# Minibinder mutants against diadenosine hexaphosphate hydrolase

The target is a bacterial diadenosine hexaphosphate hydrolase: MATPDFLRAVRESAGHQLLFLPGVTAIVFDDEGQVLLGRRSDTGLWAVIGGIPEPGEQPAVCAVREVYEETAVRCVVERVVLVEARPPIQYPNGDKCQFMDITMRCRAVGGEARVNDDESLEVGWFALDALPELEEFGLFRIKQASSEAPTWFAPGE

The starting binder, and first baseline, is: SKLSEEEKQKKIDEREEKVINYLKEKYGDDYYNSPSYQLFQNAVYPVFVDDPDDPDDDDVDWILEVAKYLKEELGSEADFMVKVLLEQLN

All structures and changes in binding here are computationally predicted, not measured.

1. The binder's P46, in helix 2, rests against target A60, V61 and V64, and its loop residue D50 forms a salt bridge with target R74. What do the mutations P46V and D50E do? Result: The mutant ranks lower, so the baseline stays. It cannot be placed reliably on the target, leaving its contacts unknown.

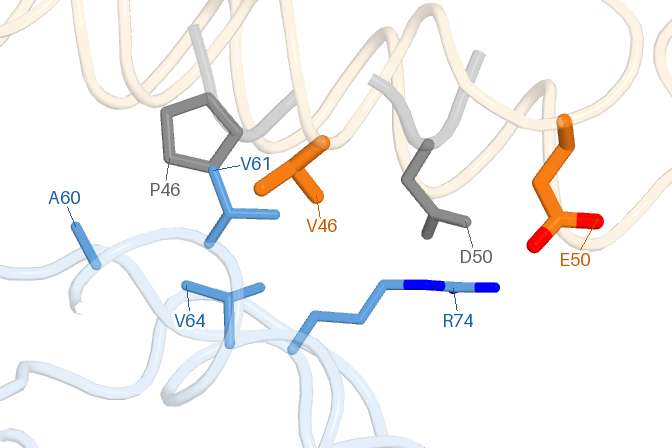
P46V and D50E near target A60, V61, V64 and R74, with old side chains gray, new ones orange and target residues blue. The close-ups each come from a single predicted structure, whose polar contacts are dashed; the text follows the consensus of the predictions, so the two can differ.

2. Binder N42 touches target V77 and hydrogen-bonds to the backbone of V77 and E78, while Y69, in the binder's helix 3, lies against target V76 and R107. How do N42M and Y69I fare? Result: The calculation disfavors them. No dependable pose emerges, but losing the polar amide or the broad ring could be responsible.

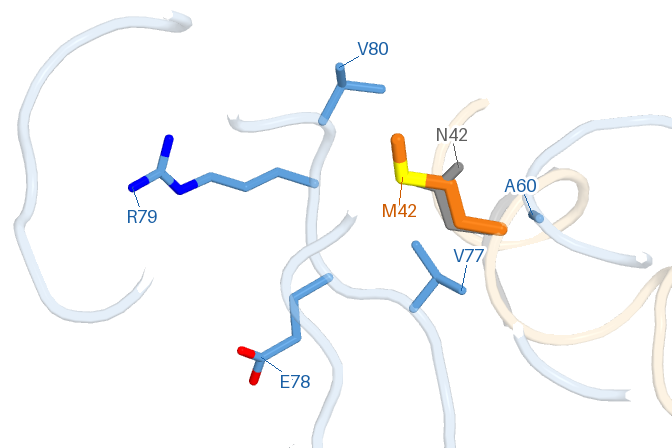
N42M beside target V77, E78 and R79.

3. What if N42A shortens the residue beside target V77 and E78, while Y45D replaces a tyrosine lying on target V61? Result: The modelled interface deteriorates. The geometry is uncertain, though a carboxylate would plausibly be a poor partner for valine.

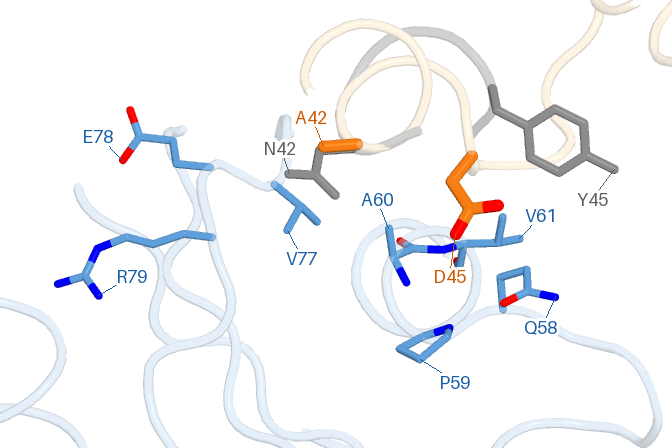
N42A and Y45D, overlaid on the baseline pose, near target V61, V77 and E78.

4. Binder V66 only grazes target V76. How does V66Y do alongside P46V, at the patch formed by target A60, V61 and V64? Result: This pair ranks lower. Without a trustworthy structure, the contacts offer no explanation.

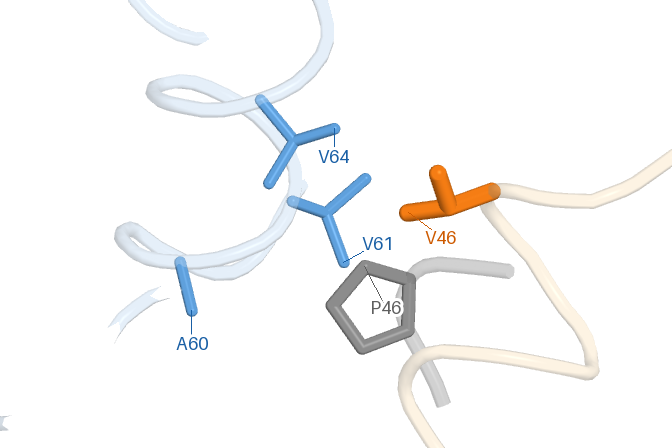
P46V facing target A60, V61 and V64.

5. What happens when N42L and P46L put leucine both beside target V77 and at the proline's site on target A60, V61 and V64? Result: The mutant is disfavored, and its placement is unresolved. Hydrophobic bulk alone does not appear to satisfy this surface.

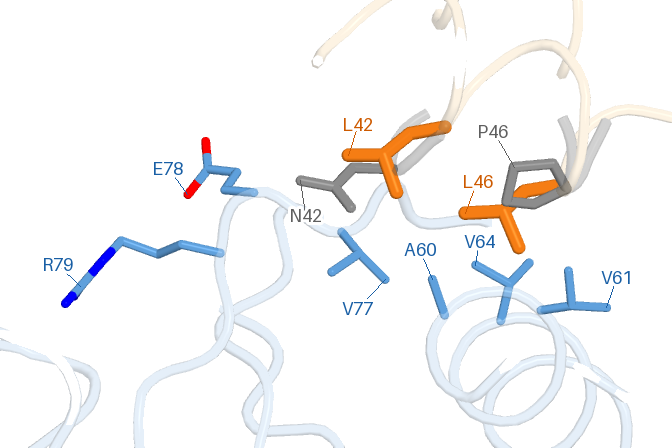
N42L and P46L near target A60, V61, V64 and V77.

6. Suppose flexible methionine takes the place next to target V77 instead. How does N42M with P46L compare with the baseline? Result: It also ranks lower, with no clear binding mode. Since both mutants share P46L, this says little about methionine itself.

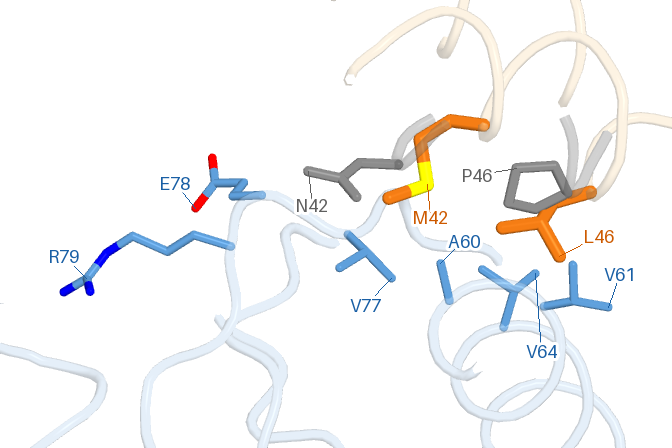
N42M and P46L, set on the baseline pose, near target V61, V64 and V77.

7. Binder Y45 covers target V61, and binder V66 just reaches target V76. What comes of enlarging both with Y45W and V66W? Result: The modelled interface deteriorates. The rings may be too bulky, although the pose is too doubtful to show a clash.

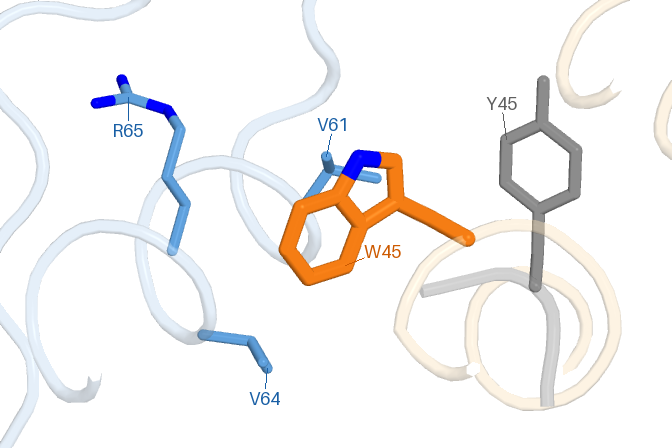
Y45W near target V61, V64 and R65.

8. N42E puts a charge by the backbone of target V77 and E78, and Y69F removes the hydroxyl from the ring on target V76 and R107. Where does this mutant rank? Result: Lower, so the start remains the baseline. No firm pose is found, and either mutation might sacrifice a useful hydrogen-bond donor.

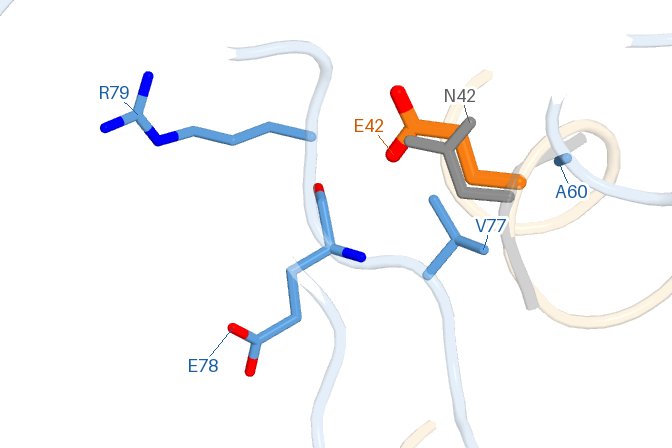
N42E beside target V77, E78 and R79.

9. Binder D50 pairs with target R74, and binder W62, in helix 3, presses on target V64 and R74. What is the effect of D50N with W62F? Result: The mutant ranks far higher and becomes the baseline. N50 hardly contacts R74, while F62 keeps the tryptophan's partners and adds target V109. The smaller ring may seat better among them, though neither mutation is tested alone.

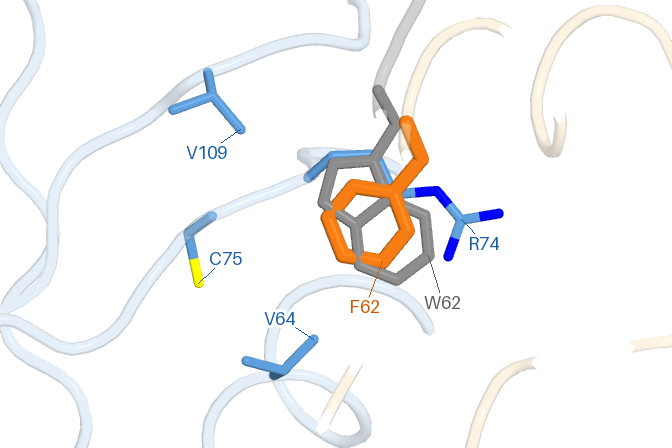
W62F among target V64, R74 and V109.

10. In this baseline, binder D58 forms a salt bridge with target R74, and binder E73 brushes target R107. What follows from D58Q and E73W? Result: The calculation strongly disfavors them and yields no reliable arrangement. Neutral glutamine cannot keep the salt bridge, which may account for part of the loss.

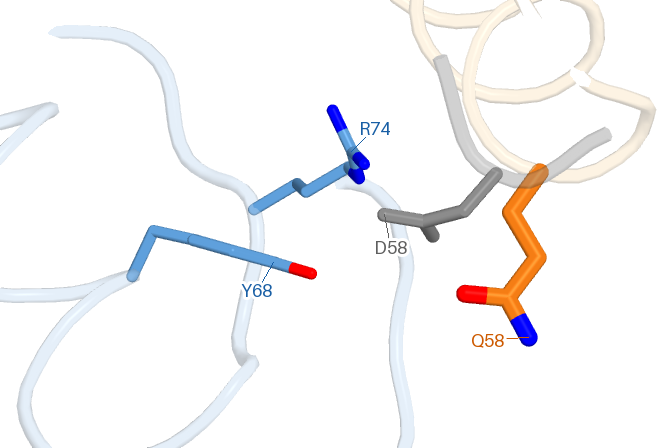
D58Q near target Y68 and R74.

11. Binder V49 contacts target V61, and binder E72 makes a salt bridge with target R107. How do V49N and E72K perform? Result: They rank lower and are dropped. N49 still touches V61, but K72 has no lasting target contact. The lost charge pair is a likely cost, and a polar amide against valine may be another.

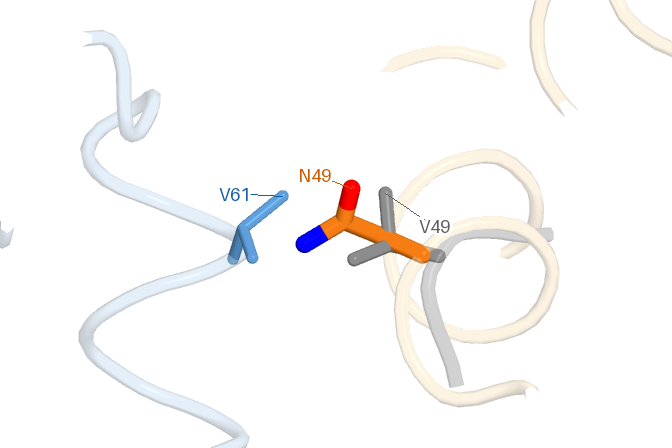
V49N next to target V61.

12. Binder N50 only skims target R74, whereas binder Y69 lies across target V76 and R107. What about N50R with Y69N? Result: The modelled interface deteriorates sharply. The new contacts are unknown, but arginine could repel R74, and asparagine offers much less packing surface than tyrosine.

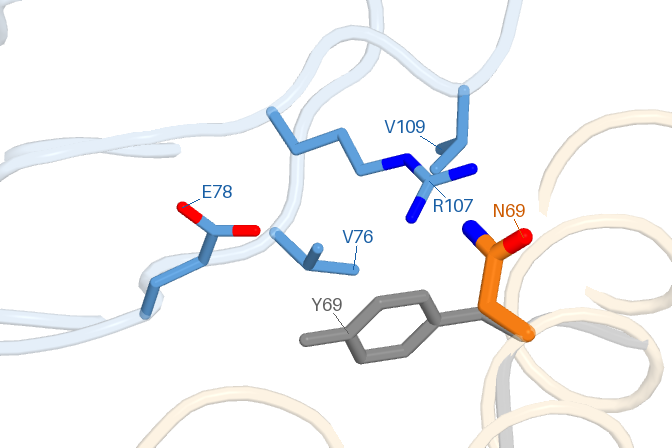
Y69N, superimposed on the baseline pose, near target V76, E78 and R107.

13. N42D alters the residue bonded to the backbone of target V77 and E78, and D58W replaces a partner of target R74. Which way does the ranking move? Result: Far lower, with no settled pose. Aspartate resembles asparagine in shape, but its side chain cannot donate a hydrogen bond. That, or the missing salt bridge, could explain the fall.

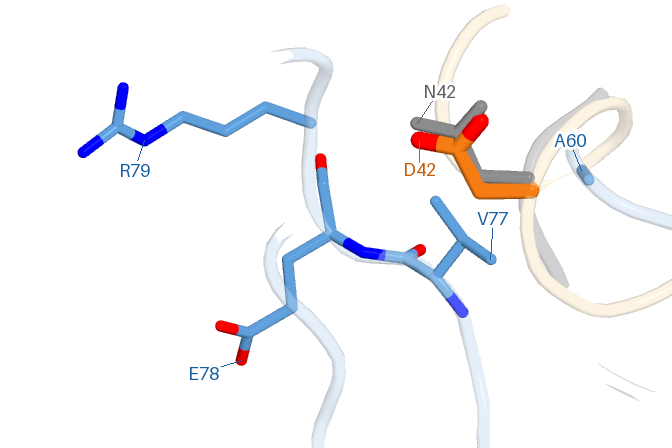
N42D, placed on the baseline pose, beside target V77 and E78.

14. Binder V49 sits against target V61, and binder E65 against target V109. What does changing both, with V49A and E65N, do? Result: The calculation favors this mutant, which becomes the baseline. A49 still reaches V61, and N65 keeps the V109 contact while adding a hydrogen bond to its backbone. That bond is a plausible source of the gain, though E65N is not tested alone.

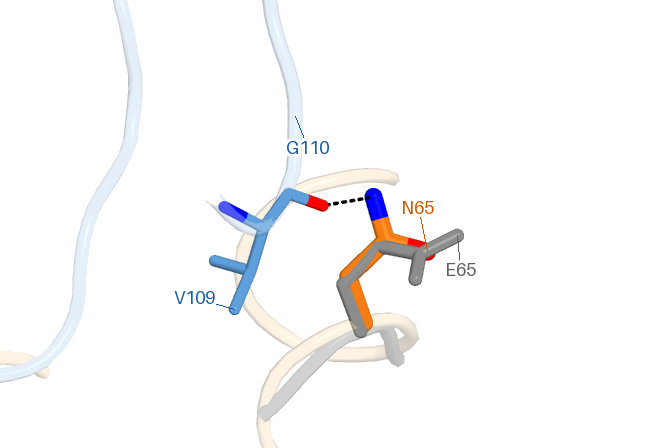
E65N beside target V109 and G110.

15. Binder A49 touches target V61, and binder E73 now has no consistent target partner. What happens when A49V restores the valine and E73K reverses the charge? Result: The modelled interface improves, and both mutations are carried forward. V49 contacts V61, and binder Y69 gains a hydrogen bond to target E78. K73 lies near the like-charged target R107, which does not explain a gain. Fuller packing by valine or the new bond may outweigh any repulsion.

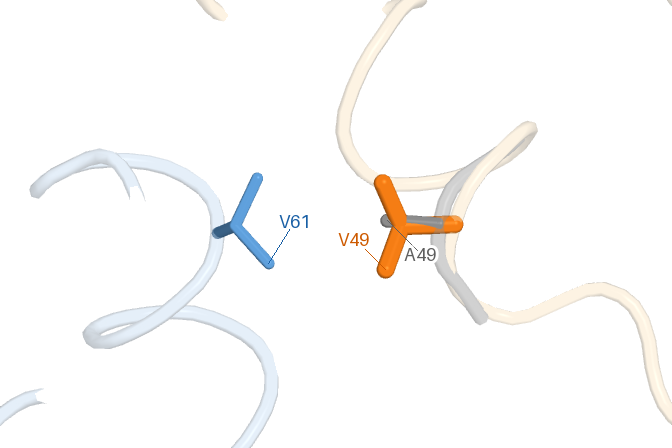
A49V next to target V61.

16. Binder P46 nestles against target A60, V61 and V64, and binder N65 bonds to the backbone of target V109. How do P46E and N65I fare? Result: They rank far lower and are not kept. The pose is uncertain, but glutamate probably suits the nonpolar patch poorly, and isoleucine's side chain cannot form a hydrogen bond.

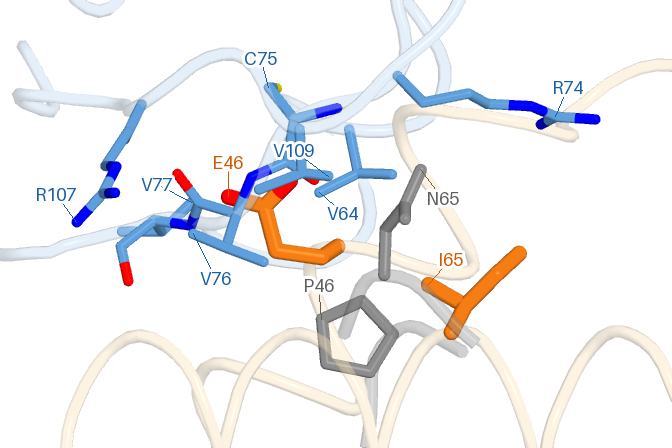
P46E and N65I, overlaid on the baseline pose, with target V64, V76 and V109.

17. With binder Y45 on target V61 and binder E72 paired with target R107, what do Y45D and E72K bring? Result: The calculation strongly disfavors the mutant and cannot position it with confidence. Both mutations have appeared in other disfavored pairs, consistent with a cost for placing a charge on V61 or removing the acidic partner of R107.

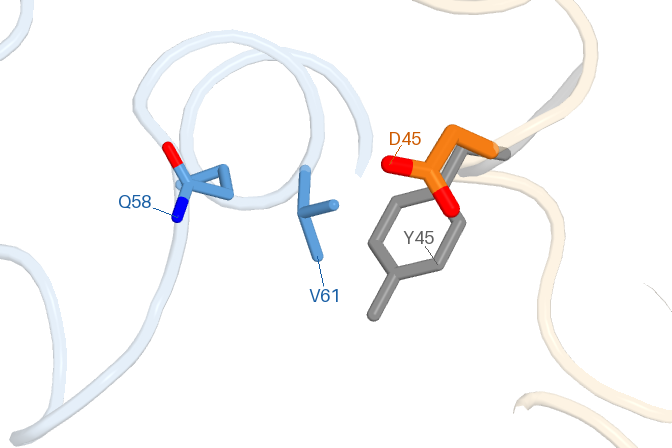
Y45D, set on the baseline pose, near target Q58 and V61.

The best design is mutant 15, which carries D50N, W62F, E65N and E73K. It ranks far higher than the start, and its interface is predicted with confidence. Its sequence is: SKLSEEEKQKKIDEREEKVINYLKEKYGDDYYNSPSYQLFQNAVYPVFVNDPDDPDDDDVDFILNVAKYLKEKLGSEADFMVKVLLEQLN

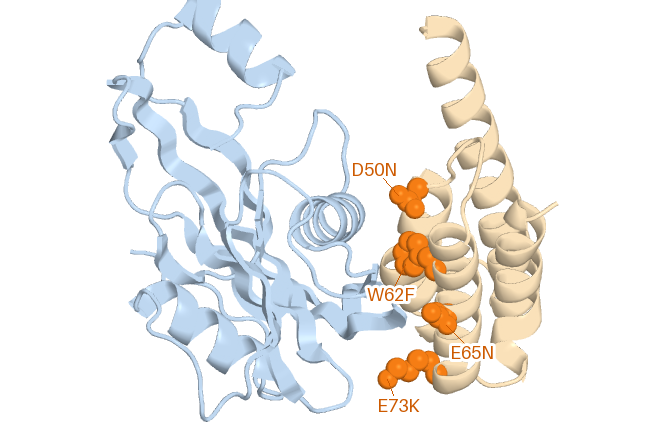
The final complex, with the target pale blue, the binder pale orange and the side chains that differ from the start as orange spheres.

On the binder's helix 2, the predictions favor nonpolar surfaces at Y45, P46 and V49 against the patch around target V61, with binder A43 on target V76. They also favor keeping N42 beside the strand carrying target V77 and E78. Every mutant replacing N42 or P46 ranks lower, although each carries a second mutation.

On helix 3, the favored combination has a compact aromatic ring at F62 against target V64, R74 and V109, an amide at N65 for the backbone of target V109, and V66 and Y69 over target V76, with the tyrosine also bonding to target E78. Acidic D58 and D59 pair with target R74, and E72 with target R107. Not every acid is needed, since the best design does without them at binder positions 50 and 73. Within the limits of paired mutations, the predictions argue against charges on the nonpolar patch, large rings at binder position 66, and giving up the salt bridges of binder D58 and E72.